The surface this antibody comes to cover is a patchwork of strands, loops and short helical stretches on a putative gamma-glutamylcyclotransferase from Chloroflexota. Aromatic and aliphatic side chains lie there among charged and polar ones. Nothing here is measured in a laboratory: every structure and every effect on binding is a computed prediction.

Target sequence: MFNILFTYGTLQYPDVQQAVFGRVTQMTPDILDGFIKEQIVLGDNSYPIIRQNPKTFVIGKRMQVTPEELVLIDRYETSAYRRIRVTLRSGLSAWVYCE

The binder is an antibody Fv, made of a heavy-chain and a light-chain variable domain, and it starts as: VH: EVQLVQSGAEVKKPGESLRISCKGSGYTFILYKIEWVRQMPGKGLEWMGDIDPRDSTTTYSPSFQGHVTISADKSISTAYLQWSSLKASDTAMYYCARMELDDPKGLDYWGQGTLVTVSS VL: DIVMTQTPLSLPVTPGEPASISCKSSQSLLNEEYGLQALTWYLQKPGQSPQLLIYWASRRASGVPDRFSGSGSGTDFTLKISRVEAEDVGVYYCQNTKKPPYTFGQGTKLEIK

The two are predicted to dock like this:
């Protein structure tokens, strides 16, 4: 069974996908309304993070993942991120990592 | 804070080579492409080209193709604009600016500009 | 190449009054990947680097006052300032951000008359 994951950061990169869940997958452009993309400092680097903001949107990509792959992706994301269910502009229900 | 700091003003003669720099700080350099924009004295903005610093992929405006070289050294968060042989018509202000690779919101941060004067 | 044509090129305005700048492109700026209009606006204040105002035709950049608004689709775009302030003087540029070369309009110089 596949779930949809919406990504706006490093999970869009094939080398990250290979390292995290062992395959490279097709991705489709989509938009998440009601969120704003900002930066969070983790160690010496900044990474994208999103939070709710009704005035704007986040562009990114959606991909199909298995429940087992979501567990691996949860481990890849730091404690600064949590996973929630959202509705994308396409109308599809998806998981997203946020504040 | 996000900054793009460009190298200082240059006074050159026609036929000389030149490389100017644009150093990014306060952000993850490889998540953004660096774009170069020319502004001739009293004129508008002209897009010259860009570079993805992750793999050094470049795109040039046809007006500048073969006349300038854009490069980057991601290990020091720096992009370069380079001429092998300057012309008097290269006299201009040159800006670098960044655009997010995954969310192209336009050129959200700009360098301070580098004035290049080419005269005999 | 996509040609960007701005009107007017010079715009004298009384403080407190509205201003409107037109930008027309020779080709549609619809980004088919996202269904958004790839048109970006900048302001270059005297003696300064350009600064981002509006992206995706209608989205204000961070820190841009809400008196600035962008609209339009396809080939016809407009930047509006609801009440011009003295700090708004400078040259306004639109840019094709759909495909390279990412061409700019000629600029519109906004001045207090």
């Amino acid at each position: 069974m596949f779930n949809i994951l919406f990504t706006y950061g490093t999970l869009q990169y094939p080398d990250v996908q290979q390292a995290v869940f062992g395959r490279v997958t097709q991705m489709t452009p989509d938009i998440l309304d009601g969120f704003i993309k900002e930066q969070i400092v983790l160690g010496d680097n900044s990474y994208p993070i999103i939070r709710q903001n009704p005035k704007t949107f986040v562009i990114g990509k959606r991909m199909q993942v298995t429940p087992e792959e979501l567990v691996l992706i949860d481990r890849y994301e730091t404690s600064a991120y949590r996973r929630i269910r959202v509705t994308l502009r396409s109308g599809l229900s998806a998981w997203v990592y946020c504040e | 804070e996000v900054q793009l700091v460009q190298s200082g003003a240059e006074v050159k003669k026609p036929g000389e080579s030149l490389r100017i720099s644009c150093k990014g700080s306060g952000y993850t350099f490889i998540l953004y492409k660096i774009e170069w924009v020319r502004q001739m004295p009293g004129k508008g903005l002209e897009w010259m080209g860009d570079i993805d610093p992750r793999d050094s992929t470049t795109t040039y405006s046809p007006s500048f193709q073969g006349h300038v070289t854009i490069s980057a050294d991601k290990s020091i968060s720096t992009a370069y604009l380079q001429w092998s042989s300057l012309k008097a018509s290269d006299t201009a202000m040159y800006y670098c600016a960044r655009m997010e690779l995954d969310d192209p919101k336009g050129l959200d941060y700009w360098g301070q500009g580098t004035l290049v004067t080419v005269s005999s | 190449d996509i040609v960007m044509t701005q009107t007017p090129l010079s715009l004298p305005v009384t403080p407190g009054e509205p201003a409107s700048i037109s930008c027309k492109s020779s080709q549609s700026l619809l980004n088919e990947e996202y269904g958004l209009q790839a048109l970006t606006w900048y302001l270059q204040k005297p003696g300064q680097s350009p600064q981002l105002l509006i992206y995706w035709a209608s989205r204000r950049a961070s820190g841009v006052p809400d008196r600035f608004s962008g609209s339009g689709s396809g080939t016809d775009f407009t930047l509006k300032i609801s009440r011009v302030e003295a700090e708004d003087v400078g040259v306004y540029y639109c840019q094709n951000t759909k495909k390279p070369p990412y061409t700019f309009g000629q600029g519109t110089k906004l001045e207090i008359k």

Residues are numbered sequentially along each chain, not by an antibody scheme. Each mutant is built on the best design so far, called the reference, and is compared with it.

## Mutant 1: light-chain Y34→A

This change cuts a CDR-L1 tyrosine back to a methyl group. The starting design cannot be placed reliably on the target, so what the ring touches is unknown.

With Y34→A, binding is expected to decrease relative to the reference. The mutant has no dependable placement either. Losing a broad aromatic surface could cost packing, but no contacts are available to confirm it. The tyrosine stays.

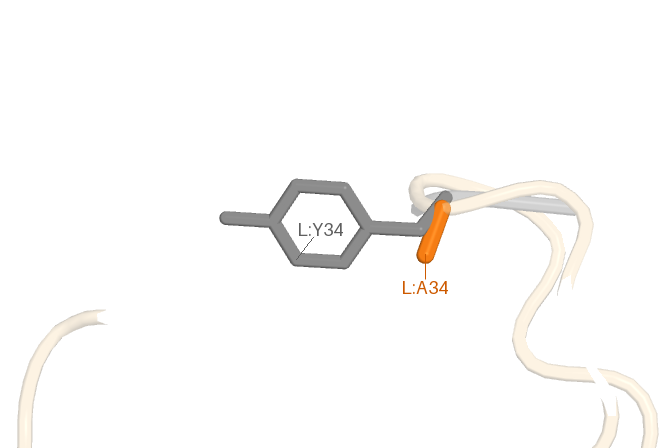
Light-chain Y34→A, with the old side chain gray and the new one orange; target residues, blue in these close-ups, are too distant to appear here. Each close-up shows one of several predicted models, with close polar atoms joined by dashes; the discussion ignores those that don't recur across predictions.

## Mutant 2: heavy-chain D103→E

In CDR-H3, an aspartate with no assignable partners gains one methylene and keeps its negative charge.

The prediction classes this mutant as affinity-neutral. Its position on the target remains uncertain, though the tie suggests that either acid can serve here. The reference keeps D103.

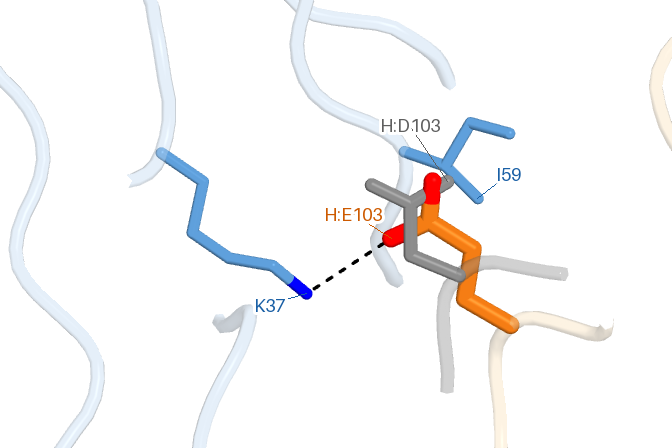
Heavy-chain D103→E beside target K37 and I59.

## Mutant 3: heavy-chain L31→K + light-chain E33→W

A CDR-H1 leucine becomes positively charged, while a CDR-L1 glutamate becomes a bulky aromatic. Neither old residue has contacts that can be trusted.

When the pair is tried, modelled binding drops. No clear binding arrangement emerges to explain the loss, and neither change can be blamed alone. Both are discarded.

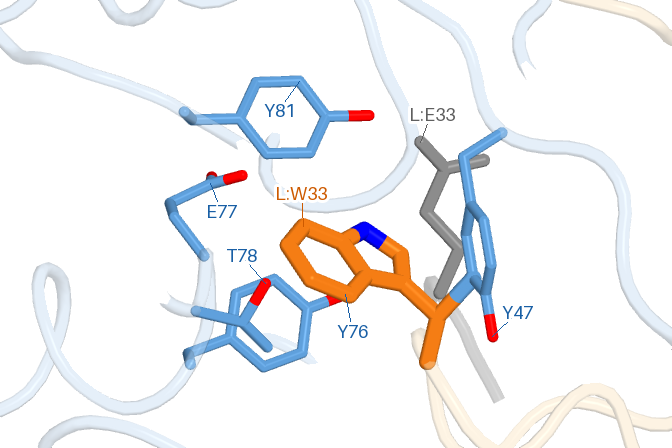
Light-chain E33→W with target Y47, Y76, E77, T78 and Y81.

## Mutant 4: heavy-chain E100→L

A hydrophobic side chain of similar size replaces a CDR-H3 acid whose partners are still unresolved.

Against the reference, E100→L likely loses on predicted binding. The charge may be useful, but this complex is also too uncertain to show why. E100 is retained.

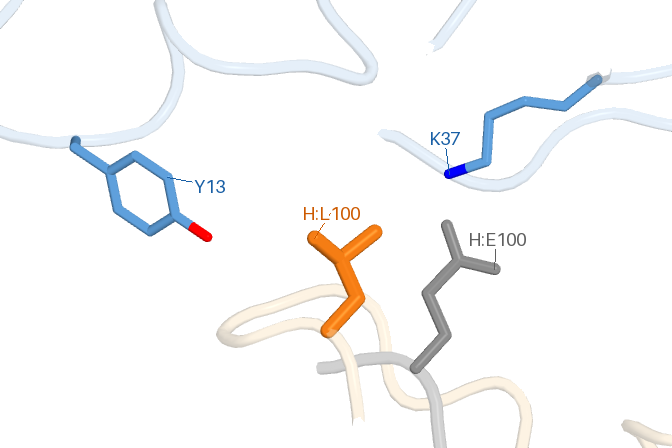
Heavy-chain E100→L with target Y13 and K37.

## Mutant 5: heavy-chain I30→V

This CDR-H1 change shortens a branched hydrophobic side chain by one carbon. What the isoleucine touches is unknown.

The I30→V mutant is predicted to bind more strongly, and it becomes the reference. The antibody now sits definitely enough for its contacts to be read, yet V30 itself makes no consistent one. The smaller residue may help the loop settle, but direct contacts do not explain the gain.

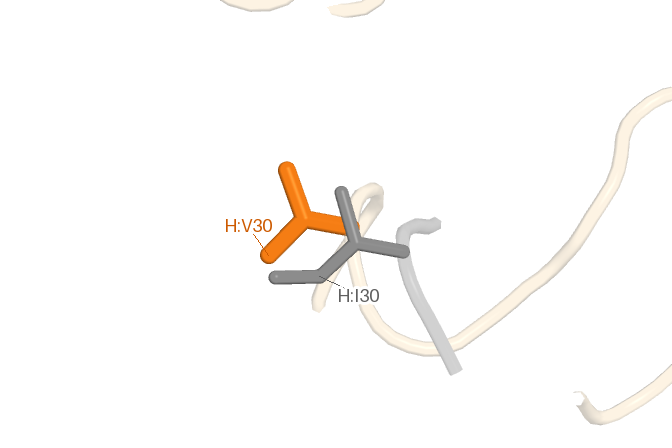
Heavy-chain I30→V, with no target residue near enough to draw.

## Mutant 6: heavy-chain R54→F

R54 in CDR-H2 rests against target Y13. Phenylalanine offers that tyrosine a neutral ring in place of a long, positively charged side chain.

Once R54→F is made, binding is expected to fall far below that of the reference, and the antibody no longer has a reliable placement. A ring evidently cannot stand in for arginine, whose flat, charged tip can both lie against an aromatic and donate hydrogen bonds. R54 stays.

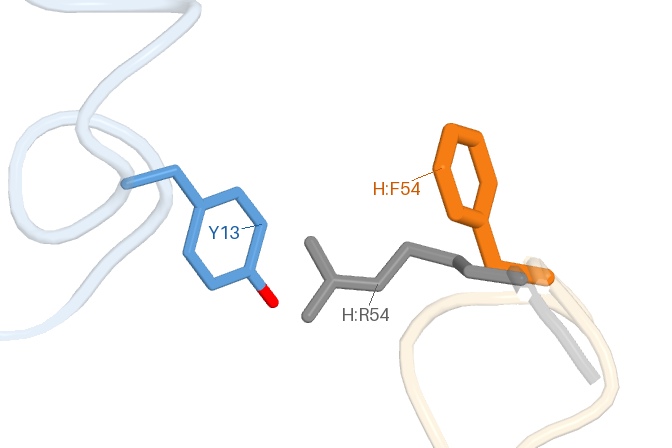
Heavy-chain R54→F beside target Y13.

## Mutant 7: heavy-chain T28→I

T28 in CDR-H1 forms a hydrogen bond to the backbone of target S46. Isoleucine keeps the branched shape but is larger and lacks the hydroxyl.

This mutant is predicted to be affinity-reducing, and its position on the target becomes uncertain. The missing hydroxyl may matter, or the added hydrophobic bulk may fit poorly against polar backbone. The change is dropped.

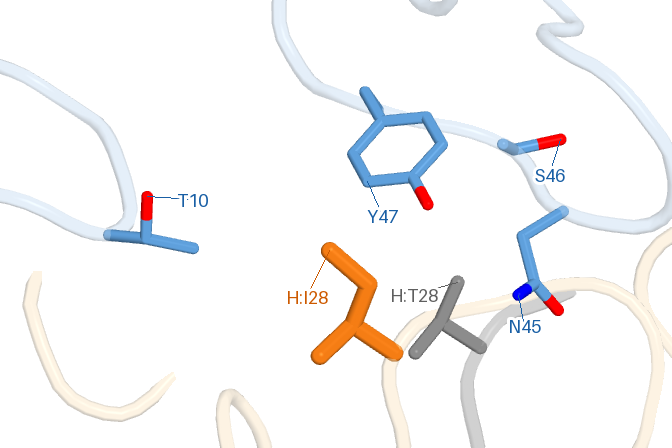
Heavy-chain T28→I with target T10, N45, S46 and Y47.

## Mutant 8: heavy-chain Y32→D + D103→E

Y32 in CDR-H1 only grazes target Q39. D103 in CDR-H3 forms a salt bridge with target K37 and lies against target I59.

With both changes, modelled binding holds about steady. E103 keeps both contacts, which fits the earlier tie for that change alone. D32 finds no lasting partner, and heavy-chain T28 loses its hydrogen bond to the target S46 backbone. Neither that bond nor the Y32 ring therefore seems indispensable. The reference is unchanged.

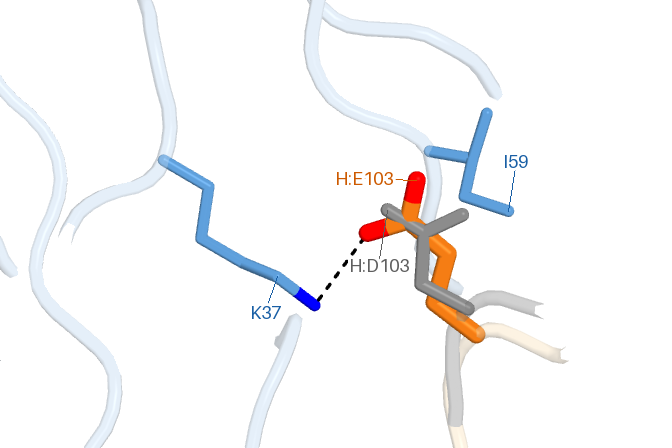
Heavy-chain D103→E, one of the paired changes, with target K37 and I59.

## Mutant 9: heavy-chain R54→S

The arginine lying against target Y13 now becomes a small, polar serine.

R54→S loses to the reference on predicted binding by a wide margin, and the complex is again poorly defined. Since neither a ring nor a short polar group substitutes, the position appears to need arginine's reach, its charge or both. The arginine is kept.

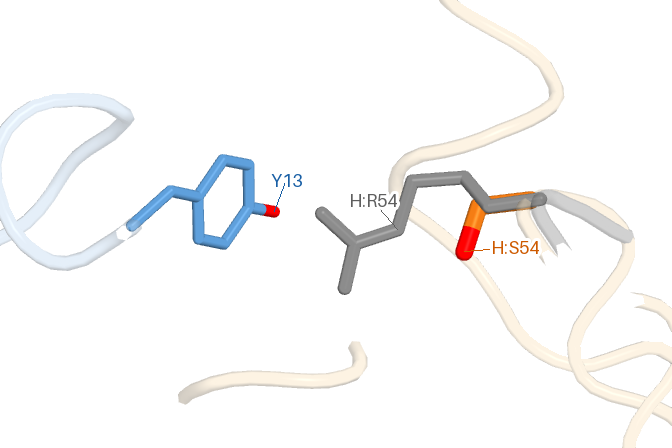
Heavy-chain R54→S beside target Y13.

## Mutant 10: light-chain R59→Y

R59 in CDR-L2 hydrogen-bonds to target T56 and to the backbone of target F57, and also leans on F57. Tyrosine replaces its charge with a neutral ring.

This mutant is predicted to bind more strongly, and Y59 is carried forward. It keeps the F57 packing but neither hydrogen bond. Nearby, light-chain W56 shifts from target I59 to F57, and light-chain Y34 gains contact with target D30. The benefit may come from this repacking, or from removing a flexible, charged group beside a hydrophobic patch.

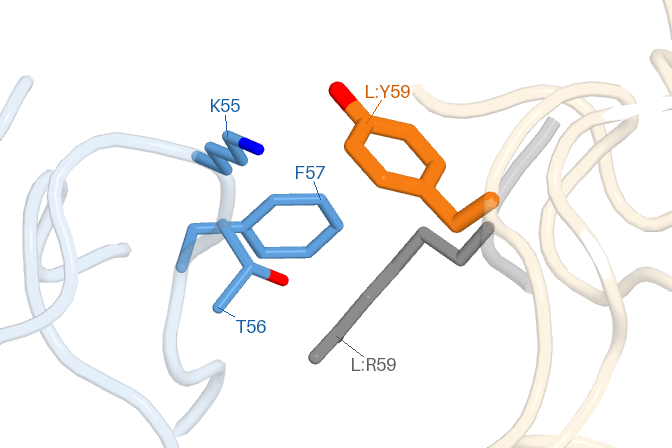
Light-chain R59→Y with target K55, T56 and F57.

## Mutant 11: heavy-chain K105→W

K105 in CDR-H3 just brushes target K37. Tryptophan removes this meeting of like charges and adds considerable bulk.

With K105→W, binding is expected to decrease relative to the reference. The tryptophan finds no stable contact, and its neighbors rearrange. Heavy-chain D102 loses its packing with target Q12 and its hydrogen bond to Y13, while heavy-chain T28 loses its bond to target S46.

In exchange, the backbones of heavy-chain G26 and L31 bond to target S46 and Y13 respectively, and heavy-chain L101 meets Y13. The large ring plausibly disturbs the loops more than these contacts repay. K105 remains.

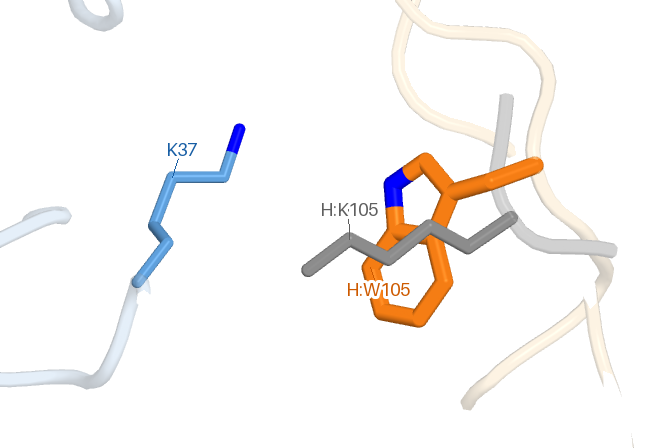
Heavy-chain K105→W beside target K37.

## Mutant 12: heavy-chain Y27→H + light-chain E33→D

Y27 in CDR-H1 makes only glancing contact with target S46, and E33 in CDR-L1 sits against target P29. Both become smaller relatives.

The prediction classes the pair as affinity-enhancing, making it the new reference. H27 still skims S46, D33 still meets P29, and heavy-chain D102 stops packing against target Y13. These contacts do not account for the gain, and neither change can be credited separately.

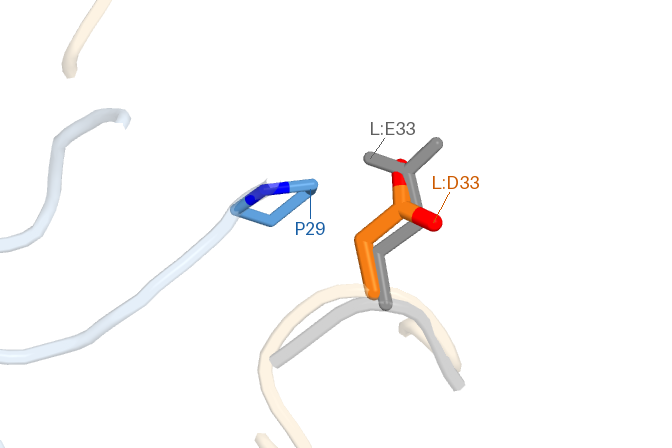
Light-chain E33→D beside target P29.

## Mutant 13: light-chain Y59→N

The CDR-L2 tyrosine resting on target F57 gives way to a smaller, neutral amide.

When Y59→N is tried, computed binding stays about level. Asparagine also lies against F57, so a ring seems unnecessary here. The earlier gain may owe more to removing arginine than to adding tyrosine. The reference keeps Y59.

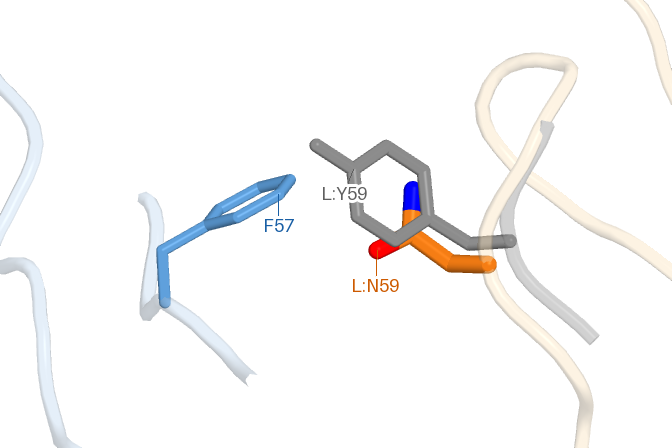
Light-chain Y59→N beside target F57.

## Mutant 14: heavy-chain Y32→L + D102→E

Y32 in CDR-H1 hardly reaches target Q39. D102 in CDR-H3 sits against target Q12 and hydrogen-bonds to target Y13.

Against the reference, this pair likely wins on predicted binding, and both changes are kept. E102 retains the Q12 contact and trades the Y13 bond for a salt bridge with target K61, plausibly through its longer reach.

L32 has no persistent contact, but its loop engages differently. Heavy-chain H27 now packs against target V41 and N45, and heavy-chain T28 gains a backbone-to-backbone bond with target D44 while losing its side-chain bond to S46. The salt bridge, the loop adjustment or both could be responsible.

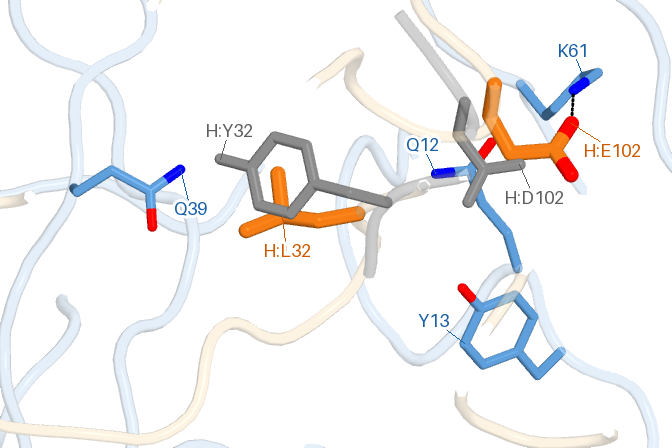
Heavy-chain Y32→L + D102→E with target Q12, Y13, Q39 and K61.

## Mutant 15: heavy-chain D55→K

D55 in CDR-H2 neighbors heavy-chain R54 but has no regular partner on the target. Lysine reverses its charge.

The D55→K mutant is predicted to bind about as strongly as the reference. K55 finds no partner either, which suggests that this position lies outside the working interface. The change is not adopted.

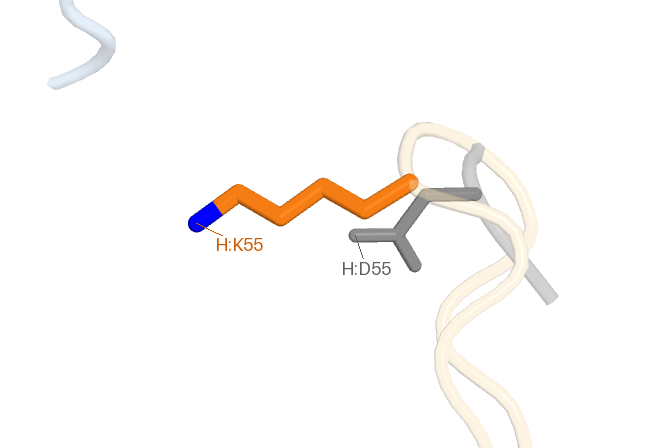
Heavy-chain D55→K, with no target residue near enough to draw.

## The resulting antibody

The best design overall is mutant 14, which carries heavy-chain Y27→H + I30→V + Y32→L + D102→E and light-chain E33→D + R59→Y. It is predicted to bind far better than the start, although its modelled interface is only moderately certain.

Its sequence is: VH: EVQLVQSGAEVKKPGESLRISCKGSGHTFVLLKIEWVRQMPGKGLEWMGDIDPRDSTTTYSPSFQGHVTISADKSISTAYLQWSSLKASDTAMYYCARMELEDPKGLDYWGQGTLVTVSS VL: DIVMTQTPLSLPVTPGEPASISCKSSQSLLNEDYGLQALTWYLQKPGQSPQLLIYWASYRASGVPDRFSGSGSGTDFTLKISRVEAEDVGVYYCQNTKKPPYTFGQGTKLEIK

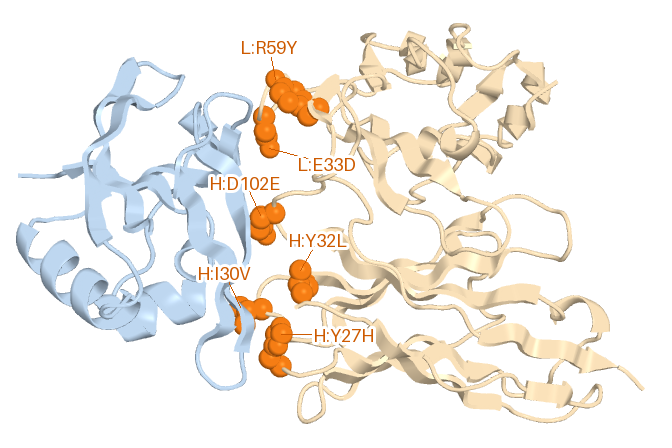
The whole complex, with the target pale blue, the antibody pale orange and the side chains that differ from the start as orange spheres.

The predictions favor an acidic CDR-H3 facing the target's lysines. Heavy-chain E100 and D103 pair with target K37, and heavy-chain E102 reaches target K61; either acid serves at position 103. In CDR-H2 they strongly favor arginine at heavy-chain 54, which in this design lies against target Y13 and forms a salt bridge with D15.

In CDR-H1, the favored arrangement combines backbone hydrogen bonds with compact packing. Heavy-chain T28 bonds to target D44 and S46, and heavy-chain V30 now bonds to S46 while touching N45 and Y47. Heavy-chain H27 and F29 pack alongside, and the hydrophobic heavy-chain L31 fits against target G9, T10, Y13 and P48.

On the light chain, the predictions favor tyrosine at 34, which spans target P29, D30, I31 and I59 and hydrogen-bonds to the G60 backbone. Light-chain D33 meets target P29, while light-chain L36 and a neutral residue at 59, tyrosine or asparagine, cover target F57.

Above all, the predictions argue against replacing heavy-chain R54. They also disfavor stripping the ring from light-chain Y34, putting hydrophobic residues in place of heavy-chain T28 or E100, and crowding CDR-H3 with tryptophan at heavy-chain 105.